# Nanobody mutations against L-threonylcarbamoyladenylate synthase

The target, L-threonylcarbamoyladenylate synthase from Desulfobulbales: MLCSASDPAALSEAAQLLRKGGLVAFPTETYYGLGVDPFNAEALQRLFSVKQRQPDKPVLVLVAEQGQVVQLAAEVPAVFSRLMTSFWPGPLTLVFPGRPTLPPLLTGGTGNIGIRQSPHPLASQLLHSFGGPITATSANRSGAPPATTAAEIQESLALKLI

The starting nanobody, numbered sequentially like the target: QVQLQESGGGLVQAGGSLRLSCAVSGSILSIIIIDWYRQAPGKQRELVASLLGRGRTNYADSVKGRFTITRDNAKNTVYLQMNSLKPEDTAVYYCHAIRLGGKKGVRPEKYWGQGTQVTVSS

The two are predicted to dock like this:
Amino acid sequence: MLCSASDPAALSEAAQLLRKGGLVAFPTETYYGLGVDPFNAEALQRLFSVKQRQPDKPVLVLVAEQGQVVQLAAEVPAVFSRLMTSFWPGPLTLVFPGRPTLPPLLTGGTGNIGIRQSPHPLASQLLHSFGGPITATSANRSGAPPATTAAEIQESLALKLI
Amino acid sequence: QVQLQESGGGLVQAGGSLRLSCAVSGSILSIIIIDWYRQAPGKQRELVASLLGRGRTNYADSVKGRFTITRDNAKNTVYLQMNSLKPEDTAVYYCHAIRLGGKKGVRPEKYWGQGTQVTVSS
């Protein structure tokens, strides 16, 4: 389904799909990003399968609010708190030690997690509607051109466009 | 100030069940993460269950499907239901909580209970 990102029904439907372990395509600065619930190991497996992505690469996670960082990070150093306060929302990605129960696919087996509070207004609206962190990677198979139609995205598995 | 007090530990046979309680002094609503950790003799403390924002739960692989974390906001209490217990679950179980403080609420404030012993006999 292809809807305006400001459509409340489309945002609500995408959030519900994420809660059920689905994949959602959402707008980014240049191309659609793919998101799943970062705490759902099965959803992460589906994401890696769809992307044909190497499992040793950590996946960026976006947060709606800075307070959500502790759901992912085991520690928040004082210097990181100052960086978050000064530069977020913004393009700065900070790498934290991850909480031990994070799925290994999320951290690429490194034990670390990259987190950003995205300044993109459409991504922020989705994150708030979902009520938690969402992964972010490009919405295309590795080495394939970006998707340009709803049919192309639907073929890559139950993706939800916003 | 938050204080945590665990109860409900004891001796149980393998295959049995036990429910731990963690009483929270002060407002449980100010707590954004509630964890259960355990520490077996000679081992490091390990995270076994977490209750995150909006009711999301996470579990260590060793306890998935057997343990359930819940909270009762009216009673200011968090529970860990432990089913199908194994001798390997023998440990001191600790309640742990995180509240956010500081500017913009990003500085974690961590609180620990004193622990409750769980012993699973074979």

All structures and binding effects here are a model's plausible estimates, not measurements.

## 1. I98H

The binder's CDR3 residue I98 grazes target R99. True or false: relative to the starting baseline, I98H is predicted to favor binding.

False; it is predicted to disfavor binding. The mutant has no reliable pose, and so faint an original contact does little to explain why.

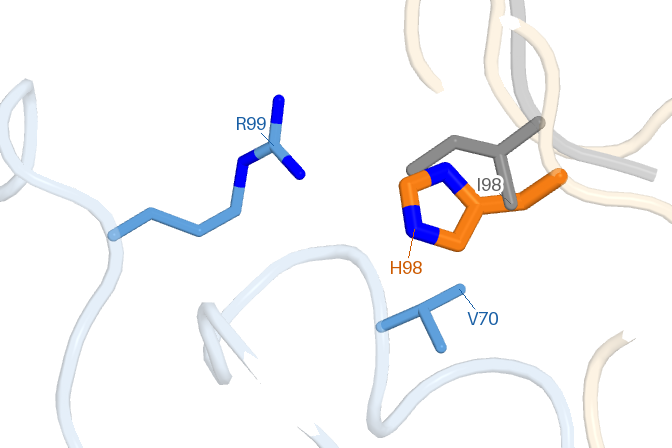
I98H near target V70 and R99, with the old side chain gray, the new one orange and target residues blue. Only one of the repeated predictions is pictured each time, with dashes for its possible hydrogen bonds; the text goes by what most predictions agree on, which may be fewer bonds.

## 2. S50W, R56D

In CDR2, S50 hydrogen-bonds to target R99, while R56 forms a salt bridge with target D37 and lies against F39. Should we worry about S50W with R56D?

Yes, binding is predicted to worsen greatly, with no dependable pose. Tryptophan may crowd the serine's site, and aspartate would face a like charge in target D37.

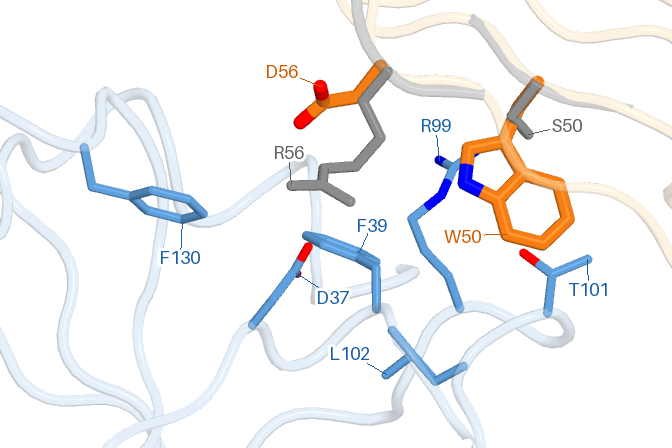
S50W and R56D overlaid on the baseline pose, near target D37, F39 and R99.

## 3. R56L, L100F

Binder R56 meets target D37 and F39, and CDR3's L100 rests on the target helix at G67 and V70. With R56L and L100F, is predicted binding tightened or loosened?

Greatly loosened, by the look of it, and the pose is uncertain. Leucine cannot keep the salt bridge, and phenylalanine may fit the helix poorly.

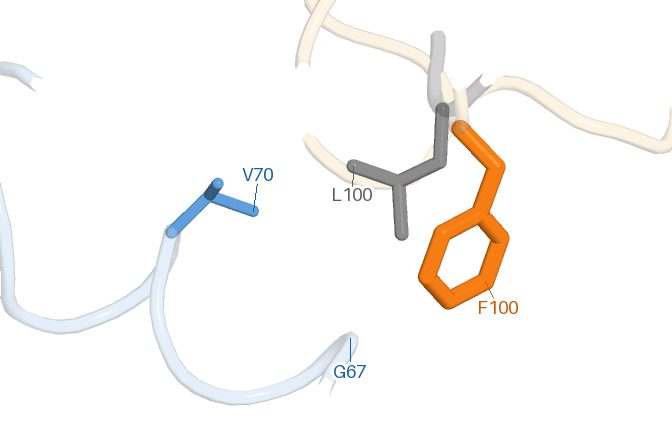
L100F beside target G67 and V70.

## 4. S50L, L52V, Y59W, P108A

In CDR2, S50 bonds to target R99, L52 contacts F39 and Y59 brushes T101. CDR3's P108 covers target V70 and V76. Suppose S50L, L52V, Y59W and P108A were present. Would this be a poorer binder?

Yes, it is predicted to be far poorer, with no trustworthy pose. Losing the serine hydroxyl and shrinking two packing residues could each contribute.

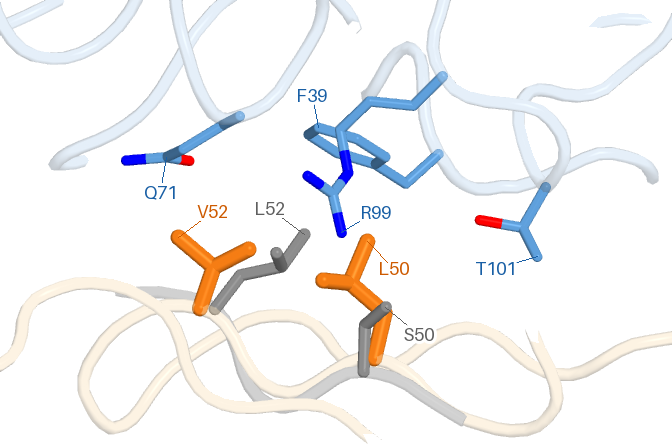
L52V and S50L overlaid on the baseline pose, near target F39 and R99.

## 5. I32V, K104T, P108V, K110E

CDR1's I32 touches target V70. In CDR3, K104 meets target T85, P108 covers V70 and V76, and K110 bonds to A74's backbone and pairs with E75. True or false: I32V, K104T, P108V and K110E together should favor binding.

False; predicted binding weakens and the pose is unresolved. Repulsion between the new glutamate and target E75 is one possible cause.

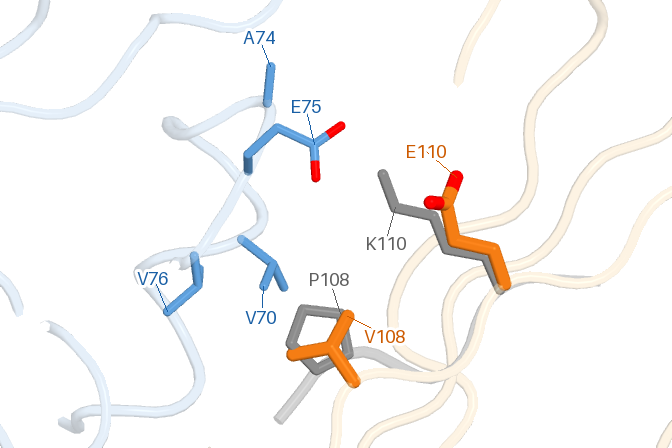
P108V and K110E overlaid on the baseline pose, near target V70, A74, E75 and V76.

## 6. I33V

CDR1's I33 lies against target V70 and R99. Is I33V cause for concern?

No, it is predicted to enhance binding, and this mutant becomes the baseline. V33 keeps only the V70 contact. Binder L52 gains target Q71 and N58 hydrogen-bonds to T101, while R54 loses its bond to G131's backbone. Removing one methyl group may let CDR2 settle differently.

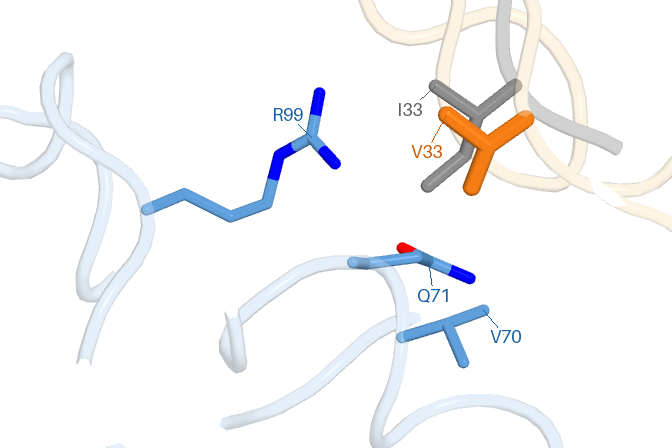
I33V among target V70, Q71 and R99.

## 7. I32W, N58D, V106A, R107I

Binder I32 skims target G67 and V70, N58 bonds to T101, V106 contacts Q66, and R107 grazes S81. Do I32W, N58D, V106A and R107I tighten or loosen the modelled binding?

They appear to loosen it sharply, leaving no reliable pose. Tryptophan may crowd the helix, while alanine offers less surface to target Q66.

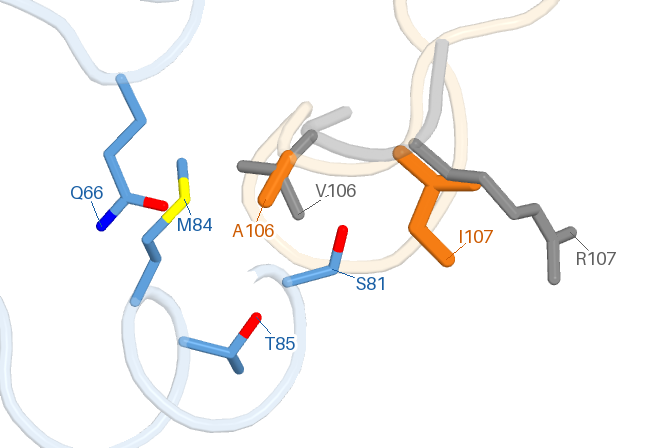
V106A and R107I near target Q66, S81 and M84.

## 8. S50W, N58T, L100W, P108S

Binder S50 and N58 hydrogen-bond to target R99 and T101, respectively. L100 sits on target G67, and P108 on V70 and V76. Suppose S50W, N58T, L100W and P108S were present. Would binding suffer?

Yes, the prediction is much poorer and the pose doubtful. Two tryptophans may be too bulky, and serine is a weak partner for the target's valines.

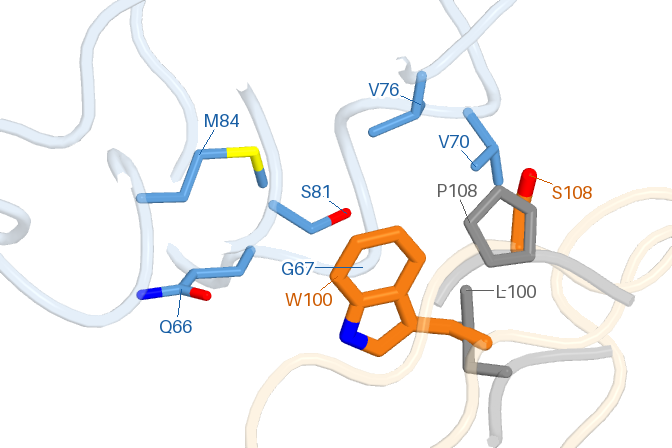
L100W and P108S near target G67, V70 and V76.

## 9. V33E, G53L, R56K, I98V

Binder V33 and I98 both contact target V70, G53 brushes Q71, and R56 engages D37 and F39. True or false: V33E, G53L, R56K and I98V are expected to favor binding.

False; they are predicted to disfavor it strongly, with no settled pose. Lysine preserves the charge at 56, but glutamate beside nonpolar target V70 may be costly.

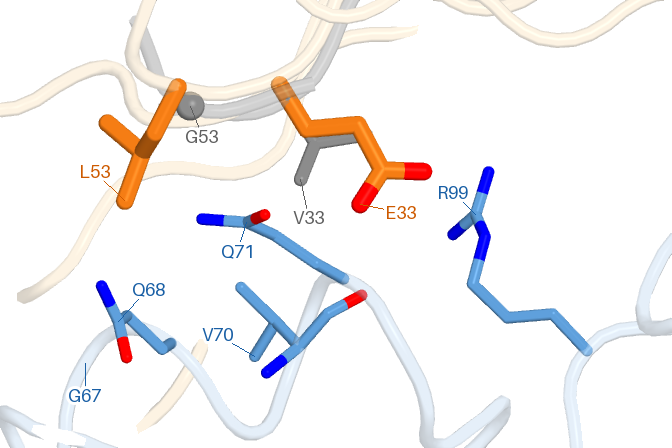
V33E and G53L overlaid on the baseline pose, near target V70 and Q71.

## 10. I32V, R54S, N58H, V106I

Binder I32 skims target G67 and V70, R54 grazes H128 and G131, N58 bonds to T101, and V106 contacts Q66. Should we worry about I32V, R54S, N58H and V106I?

No, predicted binding improves, and all four enter the baseline. V32 just reaches target V70, S54 has no lasting contact, H58 rests against T101, and I106 spans Q66 and M84. Binder K110 regains its salt bridge with target E75, while L52 loses F39. Isoleucine's extra reach may help, though no mutation is tested alone.

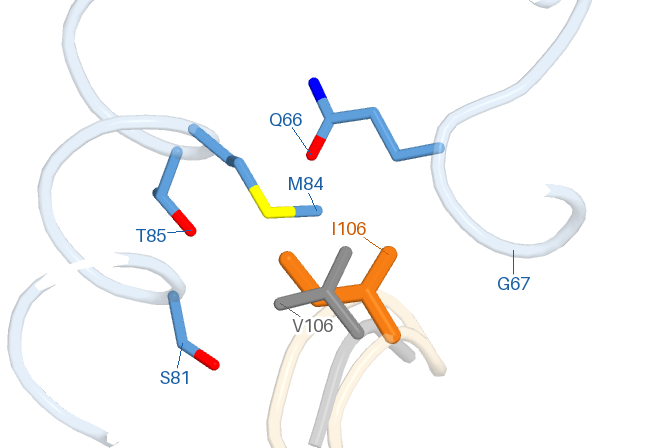
V106I near target Q66 and M84.

## 11. V32T, I98H

Binder V32 lightly touches target V70, and I98 packs against it. With V32T and I98H, is predicted binding tightened or loosened?

Tightened, it seems, and both join the baseline. T32 contacts target V70 and Q71, and H98 retains V70. Binder I106 gains target S81, while L47 loses T101 and P108 loses V70.

Threonine's methyl and hydroxyl may suit this partly polar patch. I98H alone hurt the starting design's prediction, so either its effect depends on context or V32T outweighs it.

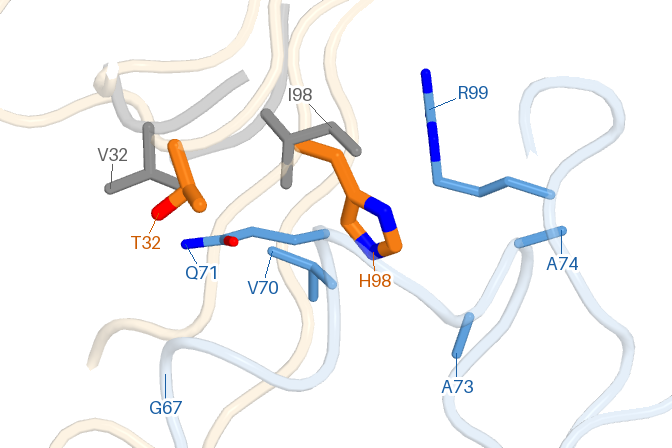
V32T and I98H near target V70 and Q71.

## 12. V33E, H98I, R99E, L100V

Binder V33 and H98 contact target V70, which the binder's own R99 grazes. L100 covers target G67, V70 and V76. Suppose V33E, H98I, R99E and L100V were present. Would this be a poorer binder?

Yes, far poorer in the prediction, and without a credible pose. Two new acids and a shorter side chain probably suit this nonpolar patch badly.

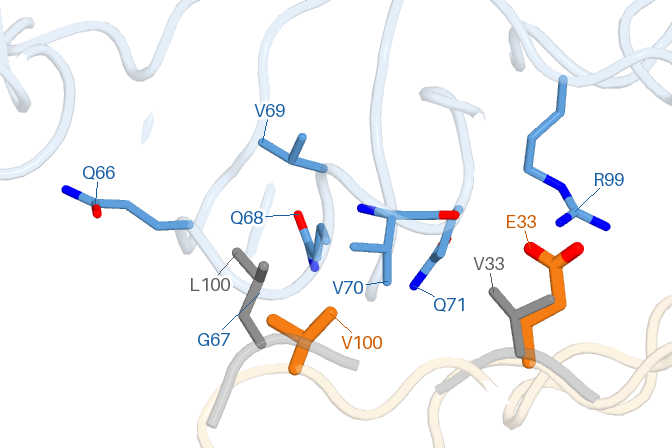
L100V and V33E overlaid on the baseline pose, near target G67 and V70.

## 13. V33Y

Binder V33 rests on target V70. True or false: V33Y should favor binding.

False; it is predicted to disfavor binding greatly. Y33 leaves target V70 for R99, and binder T32 loses target Q71. The ring seems too large, consistent with valine outperforming isoleucine here.

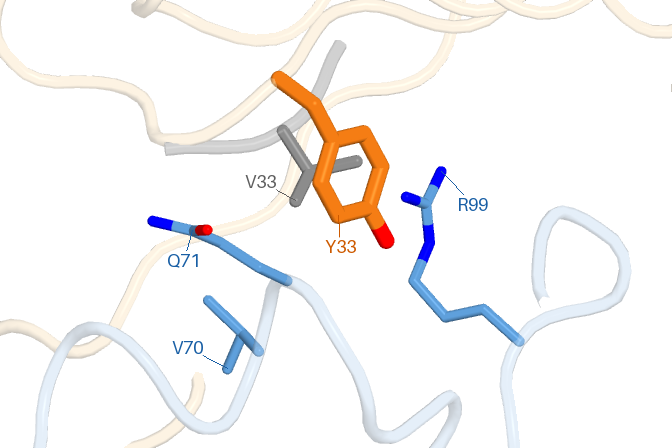
V33Y among target V70, Q71 and R99.

## 14. L100I

Binder L100 covers target G67, V70 and V76. Is L100I a reason to worry?

No, predicted binding seems about unchanged, and the baseline keeps leucine. I100 retains target G67 and V70 but not V76. Binder T32 loses target V70 and Q71, and I106 loses a backbone hydrogen bond to S81. Similar size and hydrophobicity may suffice, though the contacts don't explain why these losses cost so little.

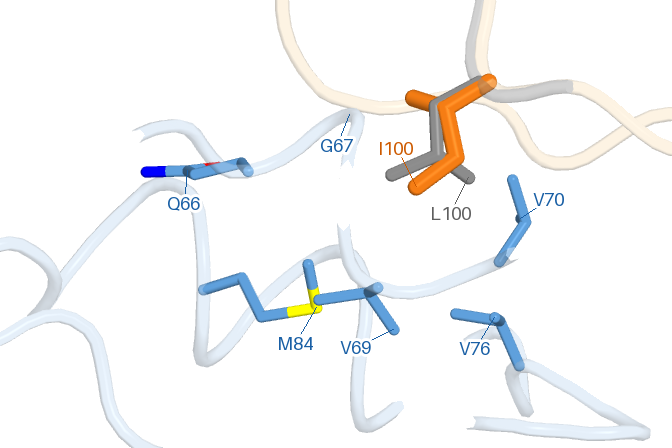
L100I near target G67, V70 and V76.

## 15. L52F, R56Y, L100V, K110P

Binder L52 contacts target F39 and Q71, R56 engages D37 and F39, L100 covers G67, V70 and V76, and K110 holds A74 and E75. Do L52F, R56Y, L100V and K110P tighten or loosen predicted binding?

They loosen it greatly, by the look of it, and no convincing pose emerges. Removing both lysine and arginine from their salt bridges is a likely contributor.

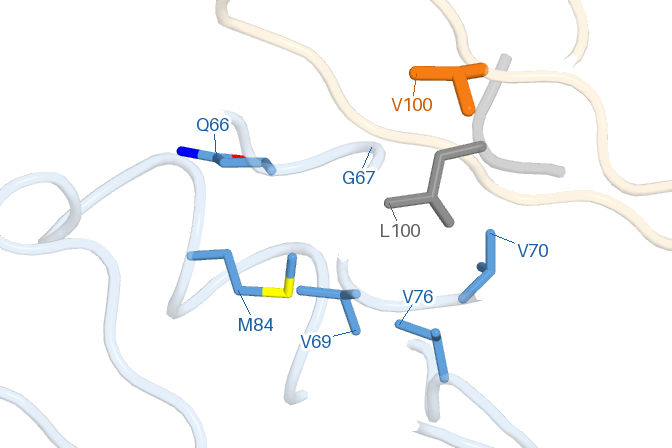
L100V near target G67, V70 and V76.

## 16. V33T, L52F, L100R, P108G

Binder V33 meets target V70, L52 meets F39 and Q71, L100 covers G67, V70 and V76, and P108 touches V76. Suppose V33T, L52F, L100R and P108G were present. Would binding suffer?

Yes, it is predicted to be far poorer, with an uncertain pose. Arginine would bring charge onto a nonpolar surface, and glycine may make CDR3 too flexible.

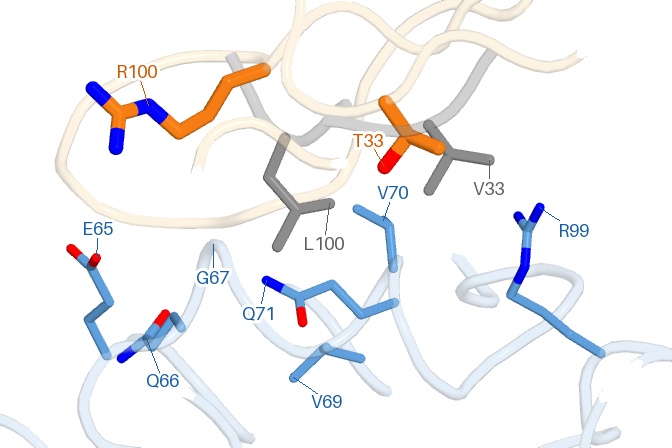
L100R and V33T overlaid on the baseline pose, near target G67 and V70.

## What the predictions favor

The best design is mutant 11: QVQLQESGGGLVQAGGSLRLSCAVSGSILSITVIDWYRQAPGKQRELVASLLGSGRTHYADSVKGRFTITRDNAKNTVYLQMNSLKPEDTAVYYCHAHRLGGKKGIRPEKYWGQGTQVTVSS

It carries I32T, I33V, R54S, N58H, I98H and V106I. Its modelled interface is confident, and its predicted binding is far better than the starting design's.

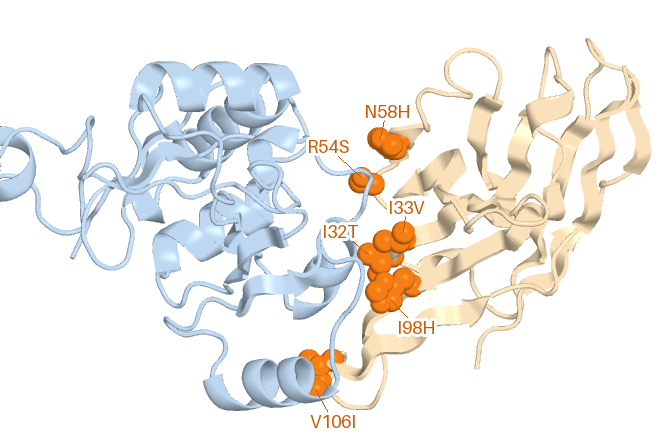
The final complex, with the target pale blue, the binder pale orange and mutated side chains as orange spheres.

The interface centers on target V70, surrounded by binder T32, V33, H98 and L100. The predictions favor compact valine at 33 and leucine or isoleucine at 100. Binder I106 and P108 extend the packing to target Q66, S81 and V76, while L52, L47 and H58 cover F39, P100 and T101, respectively.

Around this packing, the best design keeps complementary polar partners: binder D35 and S50 for target R99, R56 for D37, and K110 for E75 and A74's backbone.

The predictions argue against tyrosine at binder position 33. They also discourage new charges beside target V70, bulky rings at binder 50 or 100, and replacing R56, P108 or K110, although those warnings come from combined mutations and cannot be pinned on any single change.